Student: The target is DNA-deoxyinosine glycosylase from Flavobacteriaceae: MKTAFLPFIDSESEIIILGTFPSEKSLDRMEYYGNKQNQFWKLIYDVYETEYESVYSERLLFLKENKVALWDIFQSCERKGSLDSNIMHPEANDFEKLFANYPNLIKIVFSSKNAYNYYKKYVGNNFGKEILIMPSTSGLYASMNYNDKLEIWKKIK

The starting minibinder is: MAKLKLSSSGSLSNNPKDIERAVKKRGIEKVEKLYEKLIERAKESGRKDWLEAYQQVLAILKEIKER

All structures and binding effects here are a prediction model's presumably reasonable guesses, not measurements.

Does R26Y with W50Q strengthen the binder's hold on the target?

Tutor: Yes, predicted binding strengthens greatly, making this the parent sequence. Binder Tyr26 gives up arginine's salt bridges to target Glu58 and Glu65, still rests against Glu58 and Leu61, and adds a hydrogen bond to Glu53. Binder Gln50 keeps only Met30 of tryptophan's target contacts. This design alone cannot divide the credit.

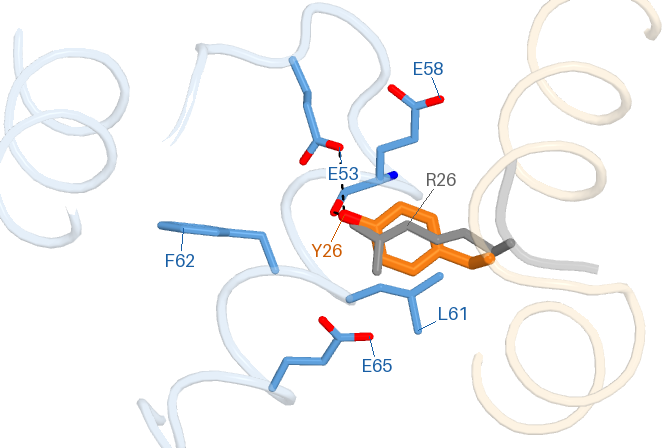
R26Y near target Glu53, Glu58 and Leu61, with the old side chain gray, the new one orange and target residues blue. In every panel, a dashed line is a polar contact in that particular model; the discussion ignores those that don't recur across predictions.

Student: Gain, loss or no change from R21H with Y35Q?

Tutor: A large predicted loss, so the parent sequence stays. Binder Arg21 bonded to target Ser54 and Glu58, and binder Tyr35 to target Ser57. The new design cannot be placed reliably, and neither change can be singled out.

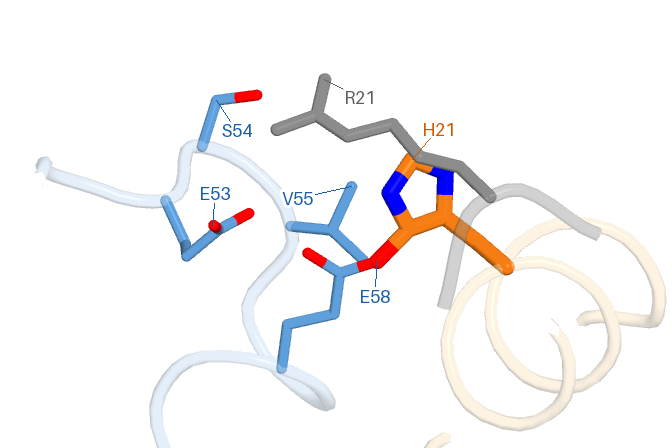
R21H beside target Ser54, Val55 and Glu58.

Student: Does the L12N variant lose affinity?

Tutor: No, it gains predicted affinity, and L12N is carried forward. In a binder loop, Leu12 lay against target Tyr56, whereas the polar asparagine only grazes target Glu31. These contacts don't explain the gain.

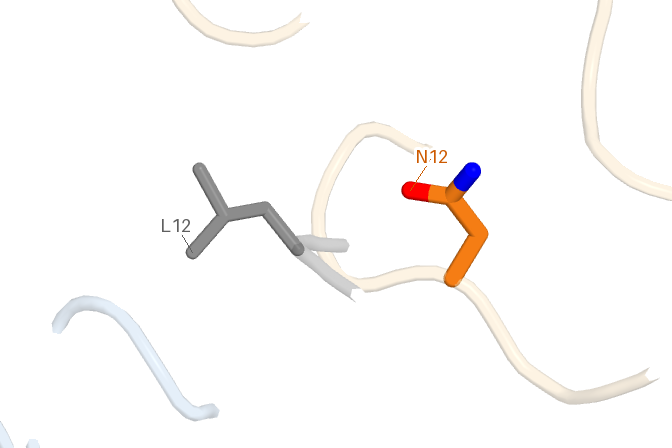
L12N, with the old binder laid onto the new pose.

Student: Tighter or looser binding after K37L?

Tutor: Much looser in the prediction, so Lys37 stays in the binder's second helix. Leucine removes a like charge near target Lys64 but hardly reaches target Phe8 and Ile9. Binder Arg41 also loses its hold on target Pro7, which may outweigh any relief from repulsion.

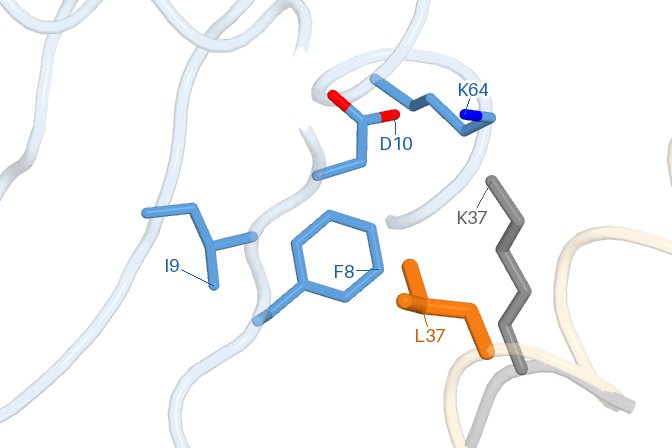
K37L near target Phe8, Ile9 and Lys64.

Student: Does R41L raise, lower or preserve binding?

Tutor: It sharply lowers predicted binding and is dropped. From the second helix, binder Arg41 hydrogen-bonds to target Tyr102 and the backbone of Pro7 and Ile9. Leucine keeps only the contact with target Leu6, and the binder shifts, probably because a hydrocarbon side chain cannot supply those bonds.

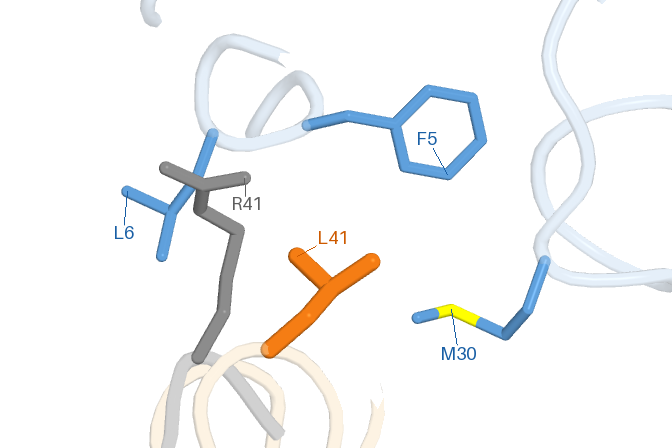
R41L near target Phe5, Leu6 and Met30, with the old binder laid onto the new pose.

Student: Does K30E strengthen the binder's hold?

Tutor: No, modelled binding gets weaker, so lysine remains. Binder Lys30, on the second helix, forms a salt bridge with target Glu65, while glutamate merely brushes target Leu61. Losing that charge pairing is the likely cost.

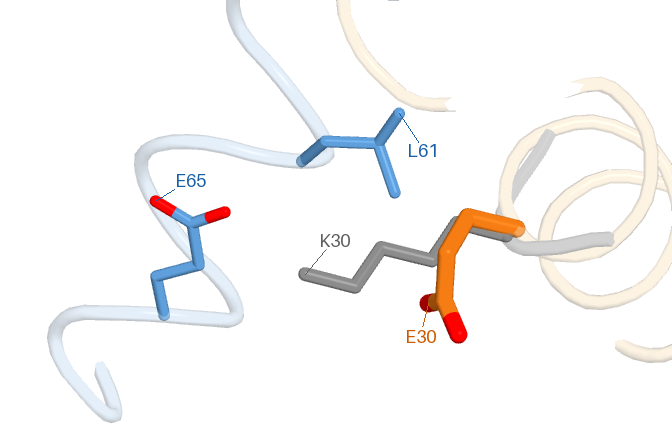
K30E beside target Leu61 and Glu65.

Student: Gain, loss or no change from R21A?

Tutor: Essentially no predicted change, and the parent sequence stands. On the binder's first helix, alanine gives up the hydrogen bond to target Ser54 and most contact with Val55 and Glu58. Those interactions therefore look dispensable.

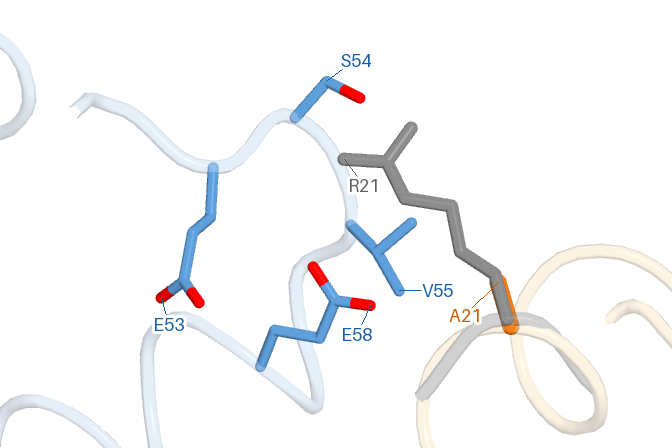
R21A near target Ser54, Val55 and Glu58.

Student: Does the R41W variant lose affinity?

Tutor: Yes, much predicted affinity is lost, so binder Arg41 stays. Tryptophan lies against target Phe5, Leu6, Met30 and Tyr32, but arginine's hydrogen bonds vanish and the binder moves. As with leucine, hydrophobic contact seems a poor substitute for them.

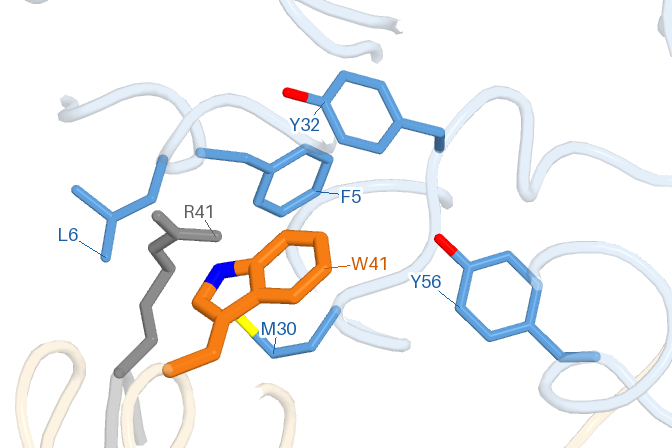
R41W near target Phe5, Leu6, Met30 and Tyr32, with the old binder laid onto the new pose.

Student: Tighter or looser after R21E with D49L?

Tutor: Far looser, by prediction, and neither is kept. Binder Arg21 contacted target Ser54, Val55 and Glu58, while binder Asp49, on the third helix, skimmed target Met30. No dependable arrangement emerges afterward. The new glutamate might repel target Glu58, but the leucine could also be responsible.

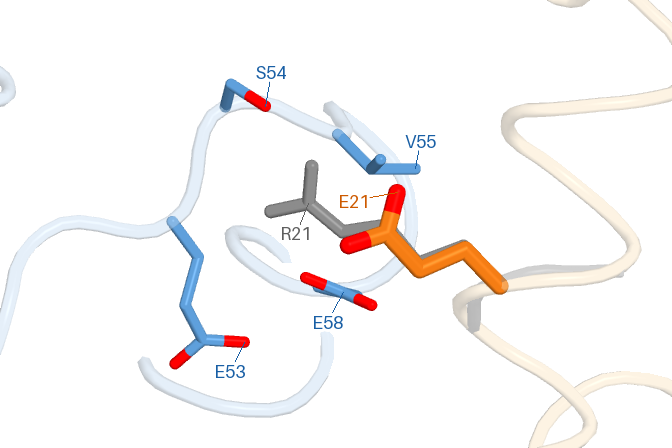
R21E near target Glu53, Ser54, Val55 and Glu58.

Student: Does Y26K raise, lower or preserve binding?

Tutor: It preserves predicted binding, and the parent sequence keeps Tyr26 on its first helix. Lysine replaces the hydrogen bond to target Glu53 with a salt bridge and still lies along Glu58 and Leu61, suggesting that the aromatic ring is optional.

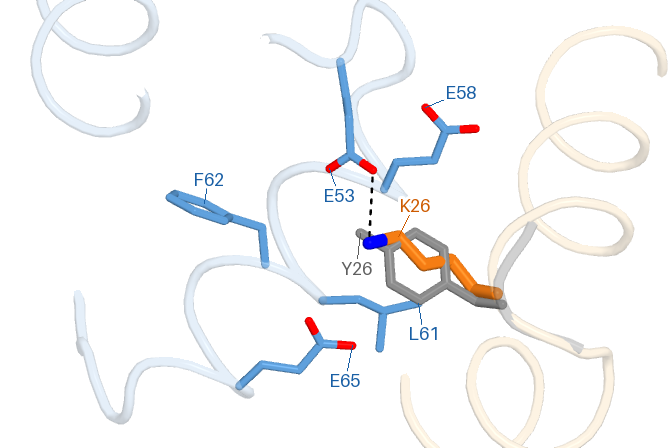
Y26K beside target Glu53, Glu58 and Leu61.

Student: Does G10R strengthen the binder's hold?

Tutor: No, computed binding stays roughly where it was, and the change is left out. Binder Gly10, in a loop, scarcely met target Asp28. Arginine makes a hydrogen bond with it, backbone to backbone, without evident benefit.

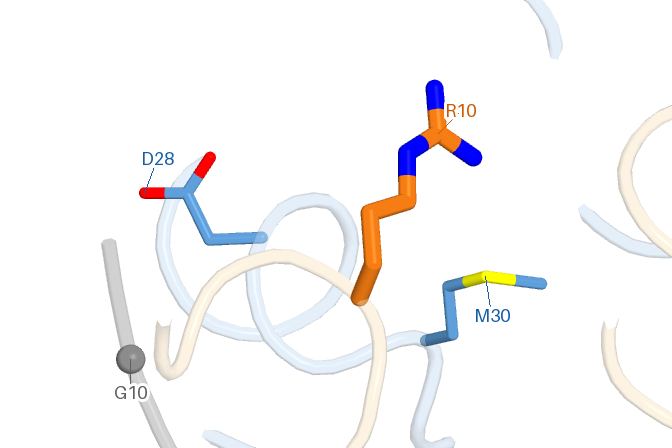
G10R near target Asp28 and Met30, with the old binder laid onto the new pose.

Student: Gain, loss or no change from Y26R?

Tutor: A predicted loss, so binder Tyr26 stays. Restoring arginine recovers salt bridges to target Glu58 and Glu65 but gives up Glu53. Tyrosine and lysine both reach that residue, which may matter more than charge. This reversal also suggests that R26Y contributed to the first gain.

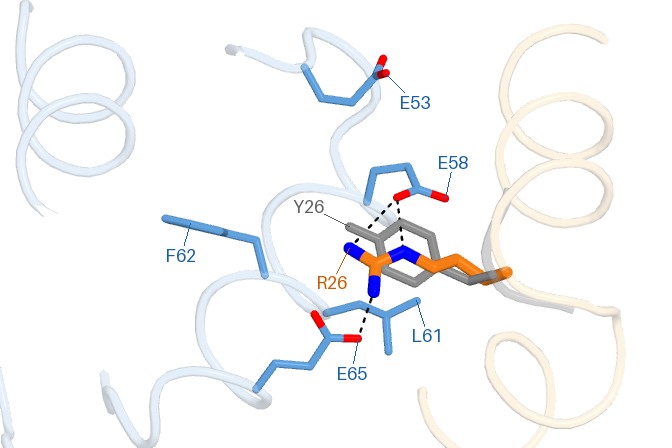
Y26R near target Glu53, Glu58, Leu61 and Glu65.

Student: Does the N14D variant lose affinity?

Tutor: No, predicted affinity rises, and N14D joins the parent sequence. Binder Asn14, in a loop, had no lasting target contact. Aspartate nestles against target Val55 and Tyr56, hydrogen-bonding to the backbone of Tyr56 and Ser57 and to the Ser57 side chain. A carboxylate readily accepts bonds from backbone amides and hydroxyls, which plausibly outweighs the like charge of nearby target Glu31.

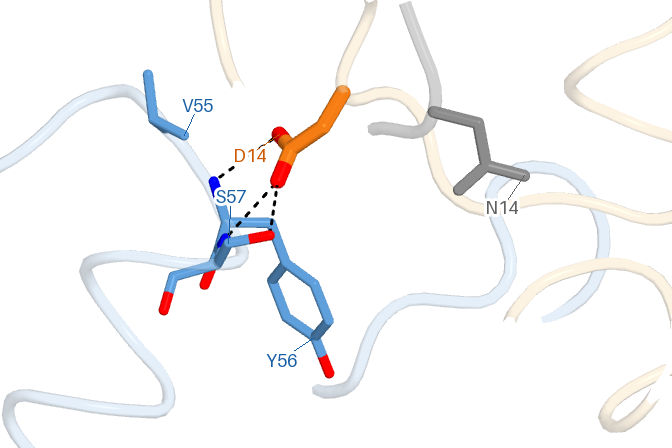
N14D beside target Val55, Tyr56 and Ser57.

Student: Tighter or looser after Q50Y?

Tutor: Neither, really, in the prediction, so glutamine stays. In the current parent sequence, Gln50 on the third helix touches target Phe5, Leu6 and Met30 and hydrogen-bonds to the Leu6 backbone. Tyrosine loses the bond but covers the same hydrophobic patch, which apparently suffices.

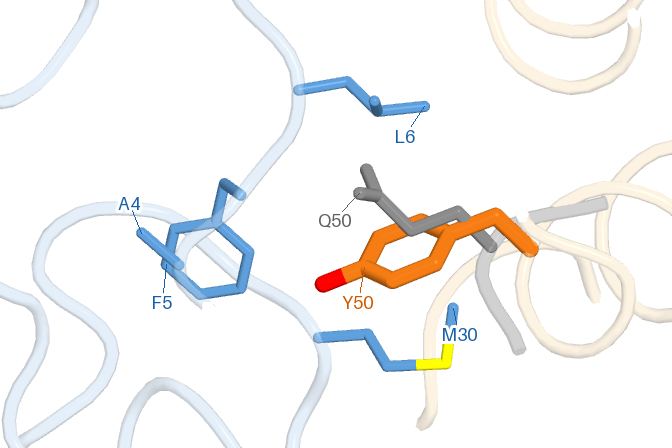
Q50Y near target Phe5, Leu6 and Met30.

Student: Does Y35F raise, lower or preserve binding?

Tutor: It lowers expected binding and is set aside. On the binder's second helix, phenylalanine still touches target Ser57 but lacks tyrosine's hydrogen bond to it. Since only a hydroxyl is removed, that bond probably matters.

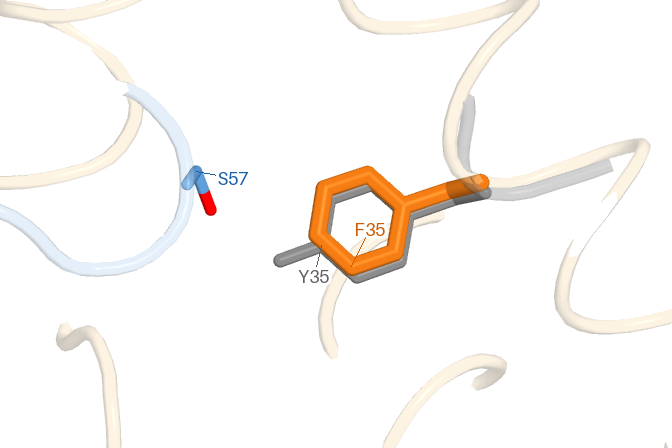
Y35F beside target Ser57.

Student: Does I19L strengthen the binder's hold?

Tutor: No, predicted binding is about the same, and Ile19 remains in the binder's first helix. Both side chains only graze target Ser57, so this conservative change seems to have little to act on.

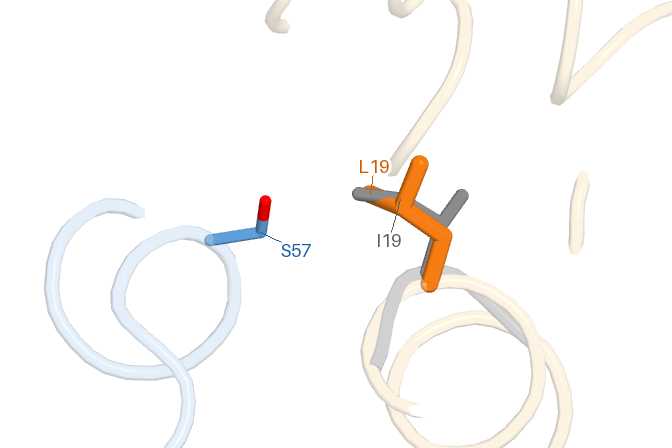
I19L near target Ser57.

Student: Gain, loss or no change from K25S with D49E?

Tutor: A large predicted loss, and both are discarded. Binder Ser25 trades lysine's salt bridge with target Glu53 for a hydrogen bond to Glu58. Binder Glu49 presses on target Met30, which aspartate hardly reached, and binder Arg41 loses packing against target Leu6 and Pro7. Either change could be at fault.

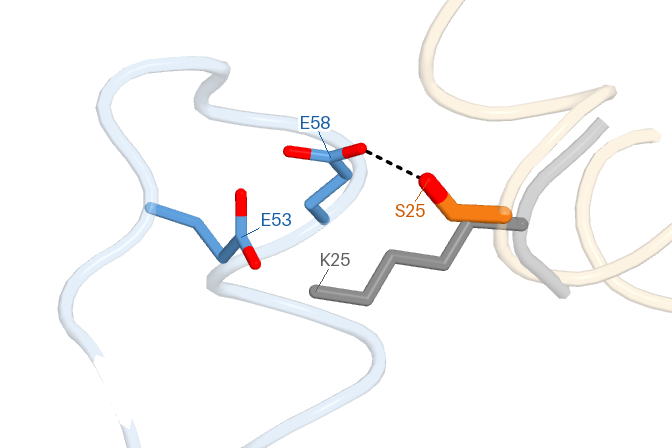
K25S beside target Glu53 and Glu58.

Student: Does the Q50V variant lose affinity?

Tutor: Yes, predicted affinity falls steeply, so binder Gln50 stays. Valine keeps target Met30 but loses Phe5 and Leu6. The binder shifts, and its Asp14 loses the bond to the target's Tyr56 backbone. Valine may be too short to span the patch that glutamine and tyrosine cover, and its branching is less suited to a helix.

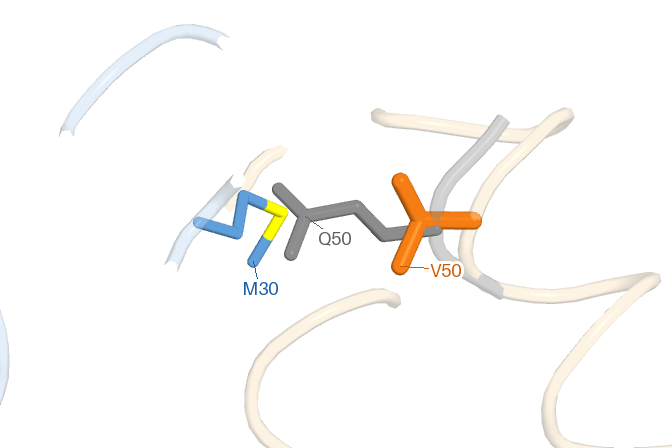
Q50V near target Met30, with the old binder laid onto the new pose.

Student: Which design is best overall?

Tutor: The one carrying L12N, N14D, R26Y and W50Q, which has a confidently modelled interface and is predicted to bind far better than the start.

Its sequence is: MAKLKLSSSGSNSDNPKDIERAVKKYGIEKVEKLYEKLIERAKESGRKDQLEAYQQVLAILKEIKER

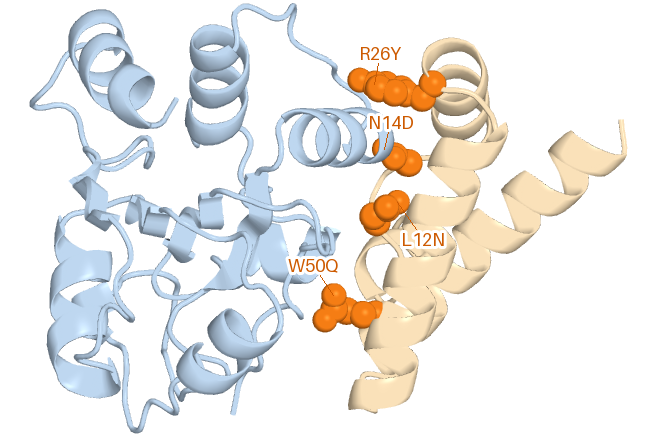
The final complex, with the target pale blue, the binder pale orange and side chains that differ from the start as orange spheres.

Student: What does this target want from a binder?

Tutor: The predictions favor well-placed hydrogen bonds. Binder Arg41 reaches target Tyr102 and the backbone of Pro7 and Ile9, while the binder's Asp14 carboxylate and Tyr35 hydroxyl both engage target Ser57.

Along the target's acidic surface, they favor binder Lys30 opposite target Glu65, and tyrosine or lysine at binder position 26 to reach target Glu53. Binder position 50 suits glutamine or tyrosine, long enough to cover target Phe5, Leu6 and Met30. Binder Asn12 and Lys37 are each preferred to leucine for less clear reasons, whereas positions 10, 19 and 21 tolerate the single changes tried.

The predictions argue against making binder position 41 hydrophobic, reversing the charge at 30, removing the hydroxyl at 35, returning arginine to 26 or shortening 50 to valine.